The target is a Nudix hydrolase domain-containing protein from Sphingomonadales.

Target sequence: MIEAIPAATLVLFRDRAGEPPELLITQRAAGMVFAGGALVFPGGRIDPADRVHAVQHPELSEDDAAARIAAIRETVEEVGFGFGLGIHDLVPFARWLPKHRQARNFDTRFYIARVSADAPEPKADGGETVRAFWASAADVLAMCDRGEADIIFPTRRNLERLAQFDSFDAAVSHALAHPIVPITPFHEEREDGAWLCIPDGLGYPVTAERWTSVMRG

Starting minibinder: ETLLEKLLKAKDFRERKKYAAKLFDLVEKNGGLSKEEKRILYAKAYEIVYYGEPPSKEVEELFKKVQ

Structure prediction before any mutation:
Amino acid sequence: MIEAIPAATLVLFRDRAGEPPELLITQRAAGMVFAGGALVFPGGRIDPADRVHAVQHPELSEDDAAARIAAIRETVEEVGFGFGLGIHDLVPFARWLPKHRQARNFDTRFYIARVSADAPEPKADGGETVRAFWASAADVLAMCDRGEADIIFPTRRNLERLAQFDSFDAAVSHALAHPIVPITPFHEEREDGAWLCIPDGLGYPVTAERWTSVMRG
Amino acid sequence: ETLLEKLLKAKDFRERKKYAAKLFDLVEKNGGLSKEEKRILYAKAYEIVYYGEPPSKEVEELFKKVQ
Repeated sequence: MIEAIPAATLVLFRDRAGEPPELLITQRAAGMVFAGGALVFPGGRIDPADRVHAVQHPELSEDDAAARIAAIRETVEEVGFGFGLGIHDLVPFARWLPKHRQARNFDTRFYIARVSADAPEPKADGGETVRAFWASAADVLAMCDRGEADIIFPTRRNLERLAQFDSFDAAVSHALAHPIVPITPFHEEREDGAWLCIPDGLGYPVTAERWTSVMRG
Repeated sequence: ETLLEKLLKAKDFRERKKYAAKLFDLVEKNGGLSKEEKRILYAKAYEIVYYGEPPSKEVEELFKKVQ
């Protein structure tokens, strides 16, 4: 039995007057085993050192504190900047826990945070992260629909959710209005074919995708 | 060379997605598969694409039935 690997992901918002907010998007190096070349948010595994640091924050559960610490650390590593963020600037947004039988499962906590409207352009580390840029959720989805970029199923679901928000504050209100429980995608046979689904009621506007579509994006 | 073999040899994520999509079309069109067999095939192809995790011998034999 493969145990879940704790991970954290940070969705950074840069609000733009009169336009949808921009999100910090990174691209994985093509040679990486997991989703090489895909667009993702900054993030990675929670390290033992993050858990050691987490014990200094008793106002948070150890898992939550460690995830926030990891999310910021991974962002600095991947794009060169922490944007002045501390762990209390992060707002819990979602938690994803796929249950693959024969592959590693990442138990990923997603957080949202706001940075300055004039935050600098990110500098990709050039190793595991080959590109980093600001884009609206809708623009990233459009890139994928045109075949110009690749995303994984959880990233597409999150971008669809994030595309609803006109501001960081709207995203915070939405996150507070919906329960955060581990999201485990599941298979469902329907009259029109097989679907990959997530539970309703967790704030996601799109909760199912045809299996035949999952890889075409 | 089978689609599974092409998928396992694919060098990057985009190429893996290409062959997996073709496999998904074959799985969907195959009238002789049970619901559980479809679930296994879809789930394993997804694992190969995202994680590079090859199928077990048992699941590999199931892929052969589709191809």

All structures and changes in binding described here are computed, and none is confirmed by measurement.

How would you characterise the predicted binding outcome of K17S?

Result: Greatly impaired binding. Lys17, on the binder's helix 2, forms a salt bridge with the target's Asp150 and rests against Met215. Serine has neither the charge nor the reach for these contacts, which may be why the variant finds no reliable binding pose. The starting design remains the current lead.

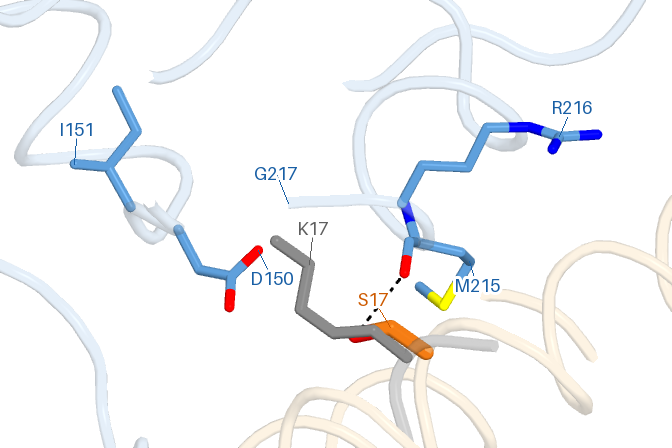
K17S near the target's Asp150 and Met215, with the old side chain gray, the new one orange and target residues blue. The close-ups each come from a single predicted structure, whose polar contacts are dashed; the text counts only contacts that most of the models share.

Is the predicted effect of E47Y on affinity enhancing, neutral or detrimental?

Result: Strongly detrimental. Glu47, on the binder's helix 3, lies along the target loop from His100 to Ala103 and hydrogen-bonds to the backbone of Arg101. Tyrosine instead bonds to the backbone of Lys99 and touches only that residue and His100. A compact carboxylate probably suits this stretch of backbone better than a bulky ring.

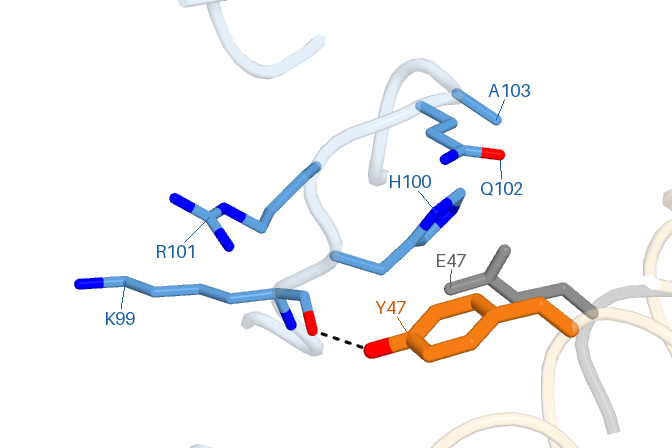
E47Y beside target residues Lys99 to Ala103.

In the model, does Y50V tighten or loosen the complex?

Result: It tightens the complex. Tyr50, on the binder's helix 3, contacts the target's Ile152 and Met215 and hydrogen-bonds to the backbone of Phe153. Valine gives up Met215 and that bond, keeps Ile152 and adds Phe34. The backbone-to-backbone hydrogen bond with the target's Ala35 survives. A small, branched hydrophobic group seems to fit this nonpolar spot more comfortably, and the Y50V variant becomes the current lead.

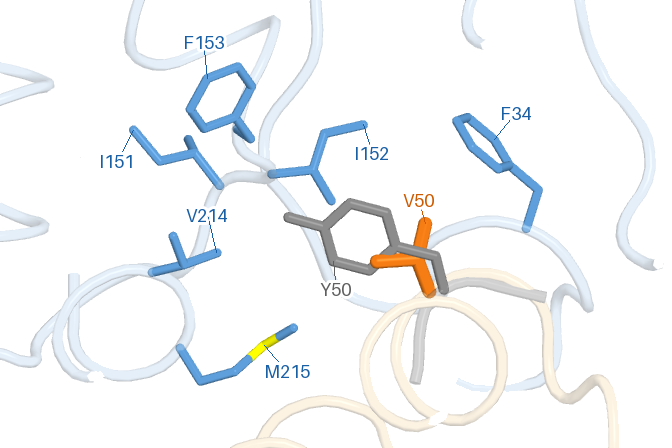
Y50V among the target's Phe34, Ile152, Phe153 and Met215.

Is the V49K variant predicted to bind more tightly than the current lead?

Result: No, binding is much weaker. Val49, on the binder's helix 3, sits against the target's Met215. With lysine the whole binder shifts: the new residue meets the target's Leu196 and Trp211, forms a salt bridge with Glu209 and bonds backbone to backbone with Phe153. Meanwhile the binder's Phe24 loses Thr212 and Met215. The cost may lie in the altered pose more than in the lysine itself.

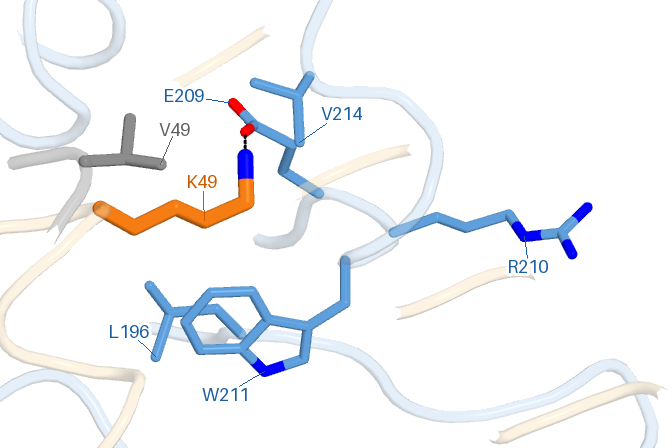
V49K near the target's Leu196, Glu209 and Trp211, with the old binder laid onto the new pose.

Following A21G, how does modelled binding compare with the current lead?

Result: It is worse. Ala21, on the binder's helix 2, nestles against the target's Arg216, whereas glycine only grazes Met215 and Arg216. The binder's Lys17 picks up a contact with Arg216, apparently without making up the loss. Glycine also tends to destabilise helices, so the missing methyl group may matter for both packing and shape.

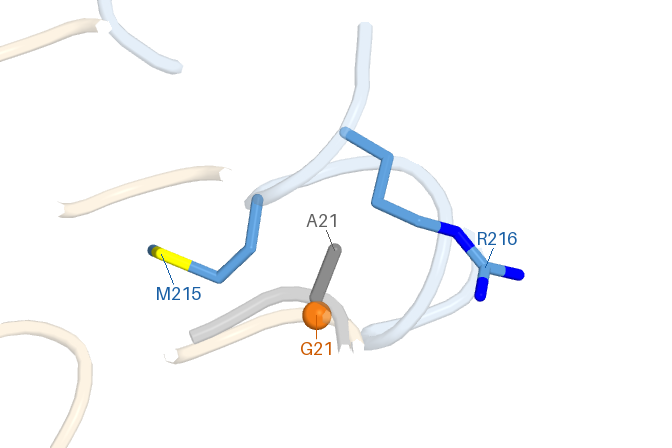
A21G opposite the target's Met215 and Arg216.

What binding outcome would you expect for Y51A?

Result: Predicted binding is greatly impaired. Tyr51, on the binder's helix 3, fits among the target's Phe34, His100, Ala103 and Phe106 and hydrogen-bonds to His100. Alanine merely brushes Val33 and Phe34, and the binder's Tyr46 also loses touch with the target's Phe153. This largely aromatic pocket appears to need a large side chain to fill it.

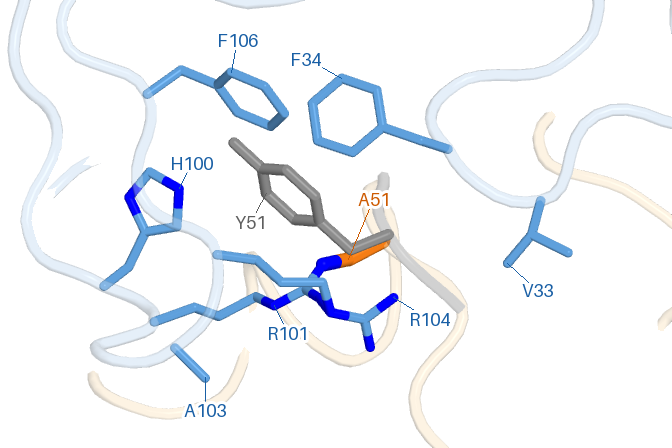
Y51A among the target's Phe34, His100, Ala103 and Phe106.

Would you class the computed effect of I40K/K44E as enhancing, neutral or detrimental?

Result: Enhancing. Both positions lie on the binder's helix 3. Ile40 has no lasting contact with the target, and Lys44 hydrogen-bonds to the target's Gln102. After the mutations, Glu44 lies against Arg101 and Gln102 and forms a salt bridge with Arg101. Lys40 also touches Arg101, although that brings two positive charges together.

The new charge pair is a plausible source of the gain, but the mutations arrive together and neither can be credited alone. Both join Y50V in the current lead.

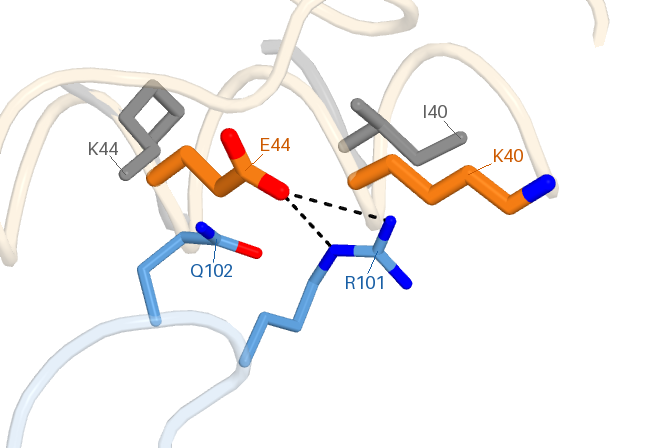
I40K/K44E beside the target's Arg101 and Gln102.

Does V49K/Y51A tighten or loosen the modelled complex?

Result: It loosens the complex greatly. On the binder's helix 3, Lys49 keeps valine's contact with the target's Met215 and adds a hydrogen bond to the backbone of Val214. Ala51 abandons tyrosine's hold on His100 and Phe106 and only skims Val33, Phe34 and Ala103. Each mutation was costly in the previous lead, so this variant cannot apportion the blame.

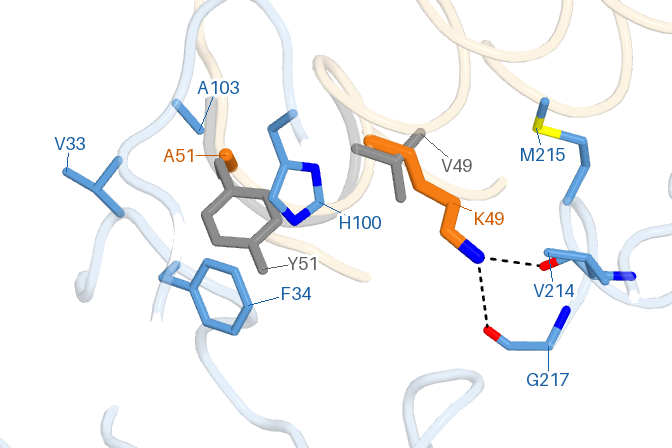
V49K/Y51A with the target's Phe34, His100, Val214 and Met215.

Is the R39K/Y51A variant expected to bind more tightly than the current lead?

Result: No, predicted binding is much weaker. Arg39, on the binder's helix 3, leans on the target's His187 and sits near the similarly charged Arg101. Lysine is clear of Arg101 but hardly reaches His187. Of tyrosine's partners in the target, Ala51 retains only Phe34. The vacated pocket is the likelier culprit, although this pair does not isolate it.

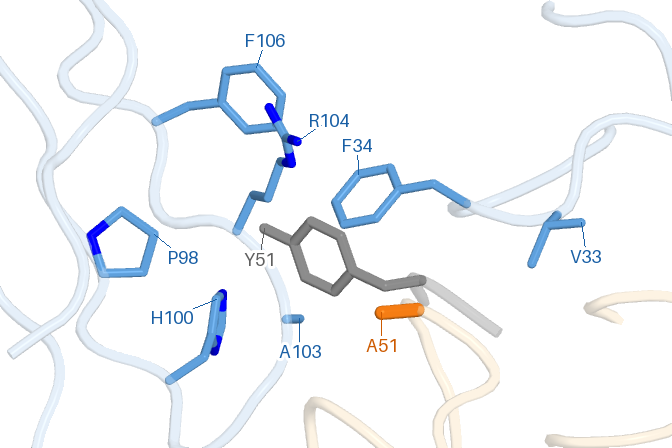
The Y51A mutation of this variant, with the target's Phe34, His100, Ala103 and Phe106.

With Y51A alone, now in the lead carrying Lys40 and Glu44, how does predicted binding compare?

Result: It is far worse than for the current lead. Alanine again contacts only the target's Phe34, giving up His100, Ala103 and Phe106. The binder's Phe24 also loses the target's Trp211. Y51A is therefore enough by itself to produce a large loss like those of the two double variants.

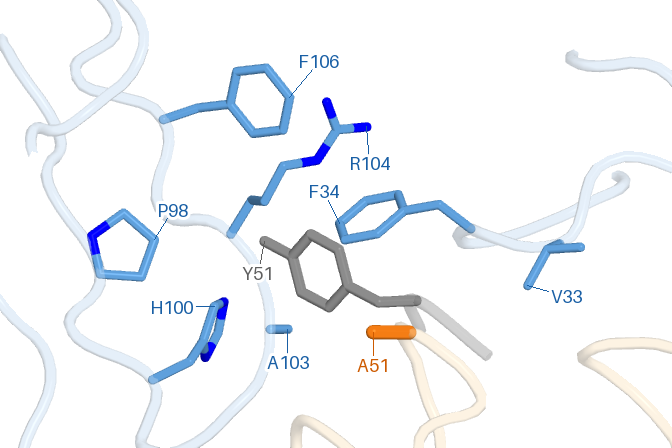
Y51A beside the target's Val33, Phe34, His100 and Phe106.

How would you characterise the computed outcome of V49K alone in this same lead?

Result: Essentially unchanged binding. Valine's packing against the target's Met215 gives way to hydrogen bonds from lysine to the backbones of Val214 and Met215. Backbone carbonyls near a helix end are natural partners for an amino group, which may offset the lost packing. The earlier shift in pose does not recur, though the contacts do not reveal why. Lysine's effect here seems to depend on context, and the current lead keeps Val49.

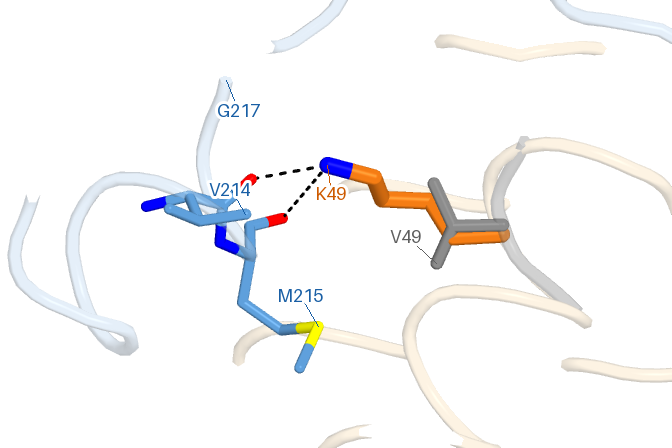
V49K next to the target's Val214, Met215 and Gly217.

Is R39K by itself predicted to be enhancing, neutral or detrimental?

Result: Neutral. Lysine preserves arginine's contact with the target's His187 and is no longer close to Arg101, yet easing that repulsion brings no clear benefit. Either long, basic side chain seems acceptable, which supports Y51A as the cause of the loss in R39K/Y51A. The current lead keeps Arg39.

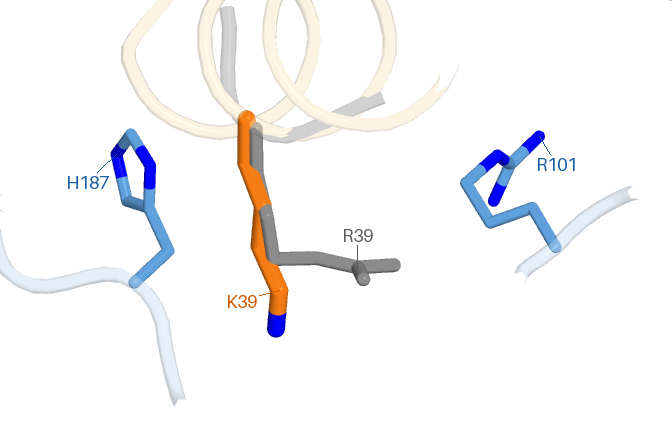
R39K with the target's Arg101 and His187.

In the model, does E44Y/Y46Q tighten or loosen the complex?

Result: It loosens the complex greatly. On the binder's helix 3, Tyr44 forfeits glutamate's salt bridge with the target's Arg101 and makes only faint contact with Gln102. Tyr46 is surrounded by the target's His100, Phe153, Trp211, Val214 and Met215, whereas the smaller, polar glutamine reaches just Leu196 and Trp211. A charge pair and a broad aromatic contact disappear together, and either or both could explain the drop.

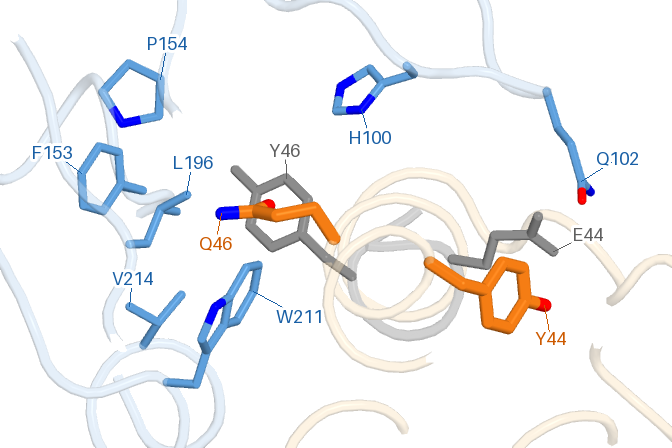
E44Y/Y46Q among the target's His100, Gln102, Phe153, Leu196 and Trp211.

Is the E28D/Y51N variant predicted to bind more tightly than the current lead?

Result: No, binding is much weaker, and no trustworthy pose emerges. Glu28, on the binder's helix 2, is only in glancing contact with the target's Gly193, Ala194 and Thr212, while Tyr51 fills the pocket by Phe34 and Phe106. Asparagine can hydrogen-bond but lacks the ring. Given the alanine variants, Y51N is the stronger suspect, though a contribution from E28D cannot be excluded.

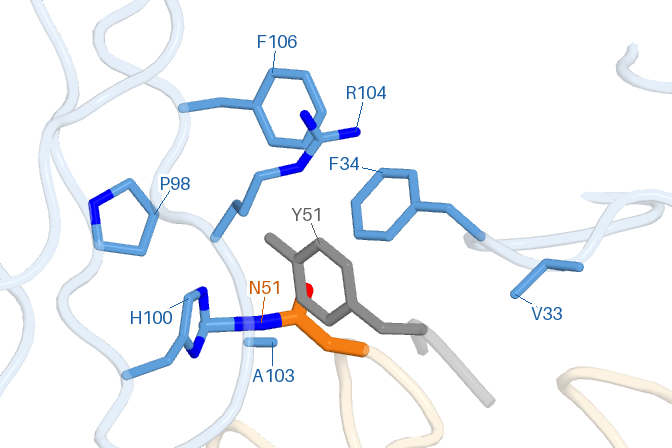
The Y51N mutation of this variant, with the target's Phe34, His100, Ala103 and Phe106.

Following A43E, how does modelled binding compare with the current lead?

Result: It is comparable. Ala43, on the binder's helix 3, touches the target's Arg101. Glutamate keeps that contact and extends to Trp211, but forms no salt bridge with the arginine. The binder's Tyr46 loses its contact with the target's His100, and Tyr51 its hydrogen bond to it. Gains and losses may roughly cancel, and the current lead keeps Ala43.

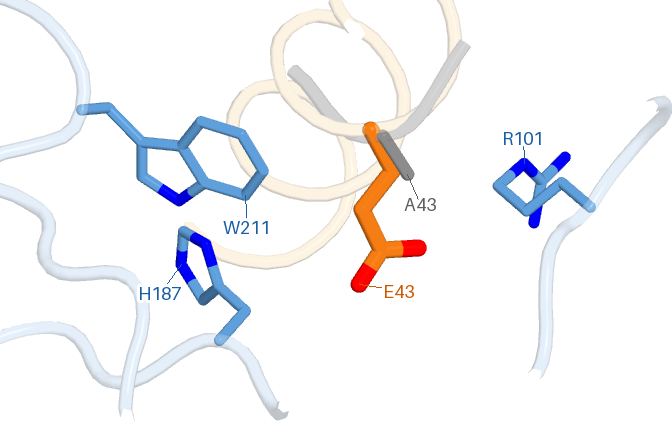
A43E near the target's Arg101, His187 and Trp211.

The best design overall is I40K/K44E/Y50V, which has a confidently modelled interface and is predicted to bind far better than the starting design.

Final sequence: ETLLEKLLKAKDFRERKKYAAKLFDLVEKNGGLSKEEKRKLYAEAYEIVVYGEPPSKEVEELFKKVQ

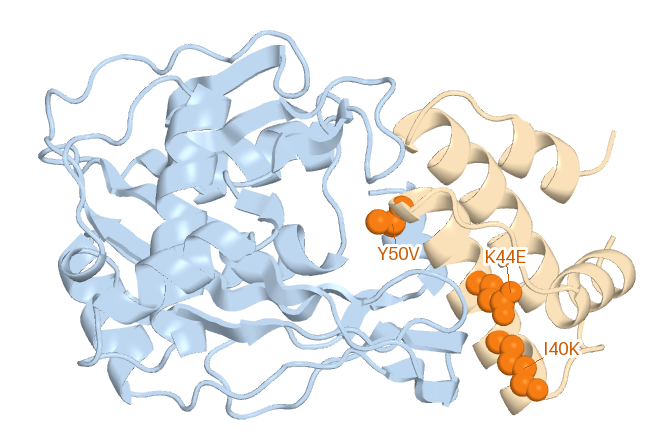
The whole final complex, with the target pale blue, the binder pale orange and side chains that differ from the start as orange spheres.

What, then, does this target want from a binder? On helix 3, the predictions favor a large aromatic residue, Tyr51, in the target's pocket of Phe34, His100, Ala103 and Phe106. Beside it they favor a smaller hydrophobic residue, Val50, against Phe34 and Ile152. Glu47 suits the backbone of the target's Arg101 to Ala103. Glu44 pairs with Arg101 and Tyr46 fills the space by Phe153 and Trp211, although the evidence for each comes from double mutations, as does that for Lys40.

On helix 2, the predictions favor a long, positive Lys17 facing the target's Asp150 and an alanine at 21 against Arg216. The binder's Phe13 and Phe24 supply further packing, and Arg14 and Asp25 form salt bridges with the target's Asp150 and Arg216, but none of these is tested by mutation.

Lysine at binder position 39 and glutamate at 43 are tolerated without predicted gain, while lysine at 49 is neutral in one background and very costly in another. The predictions argue against shrinking Tyr51, putting serine at 17 or glycine at 21, and replacing Glu47 with tyrosine.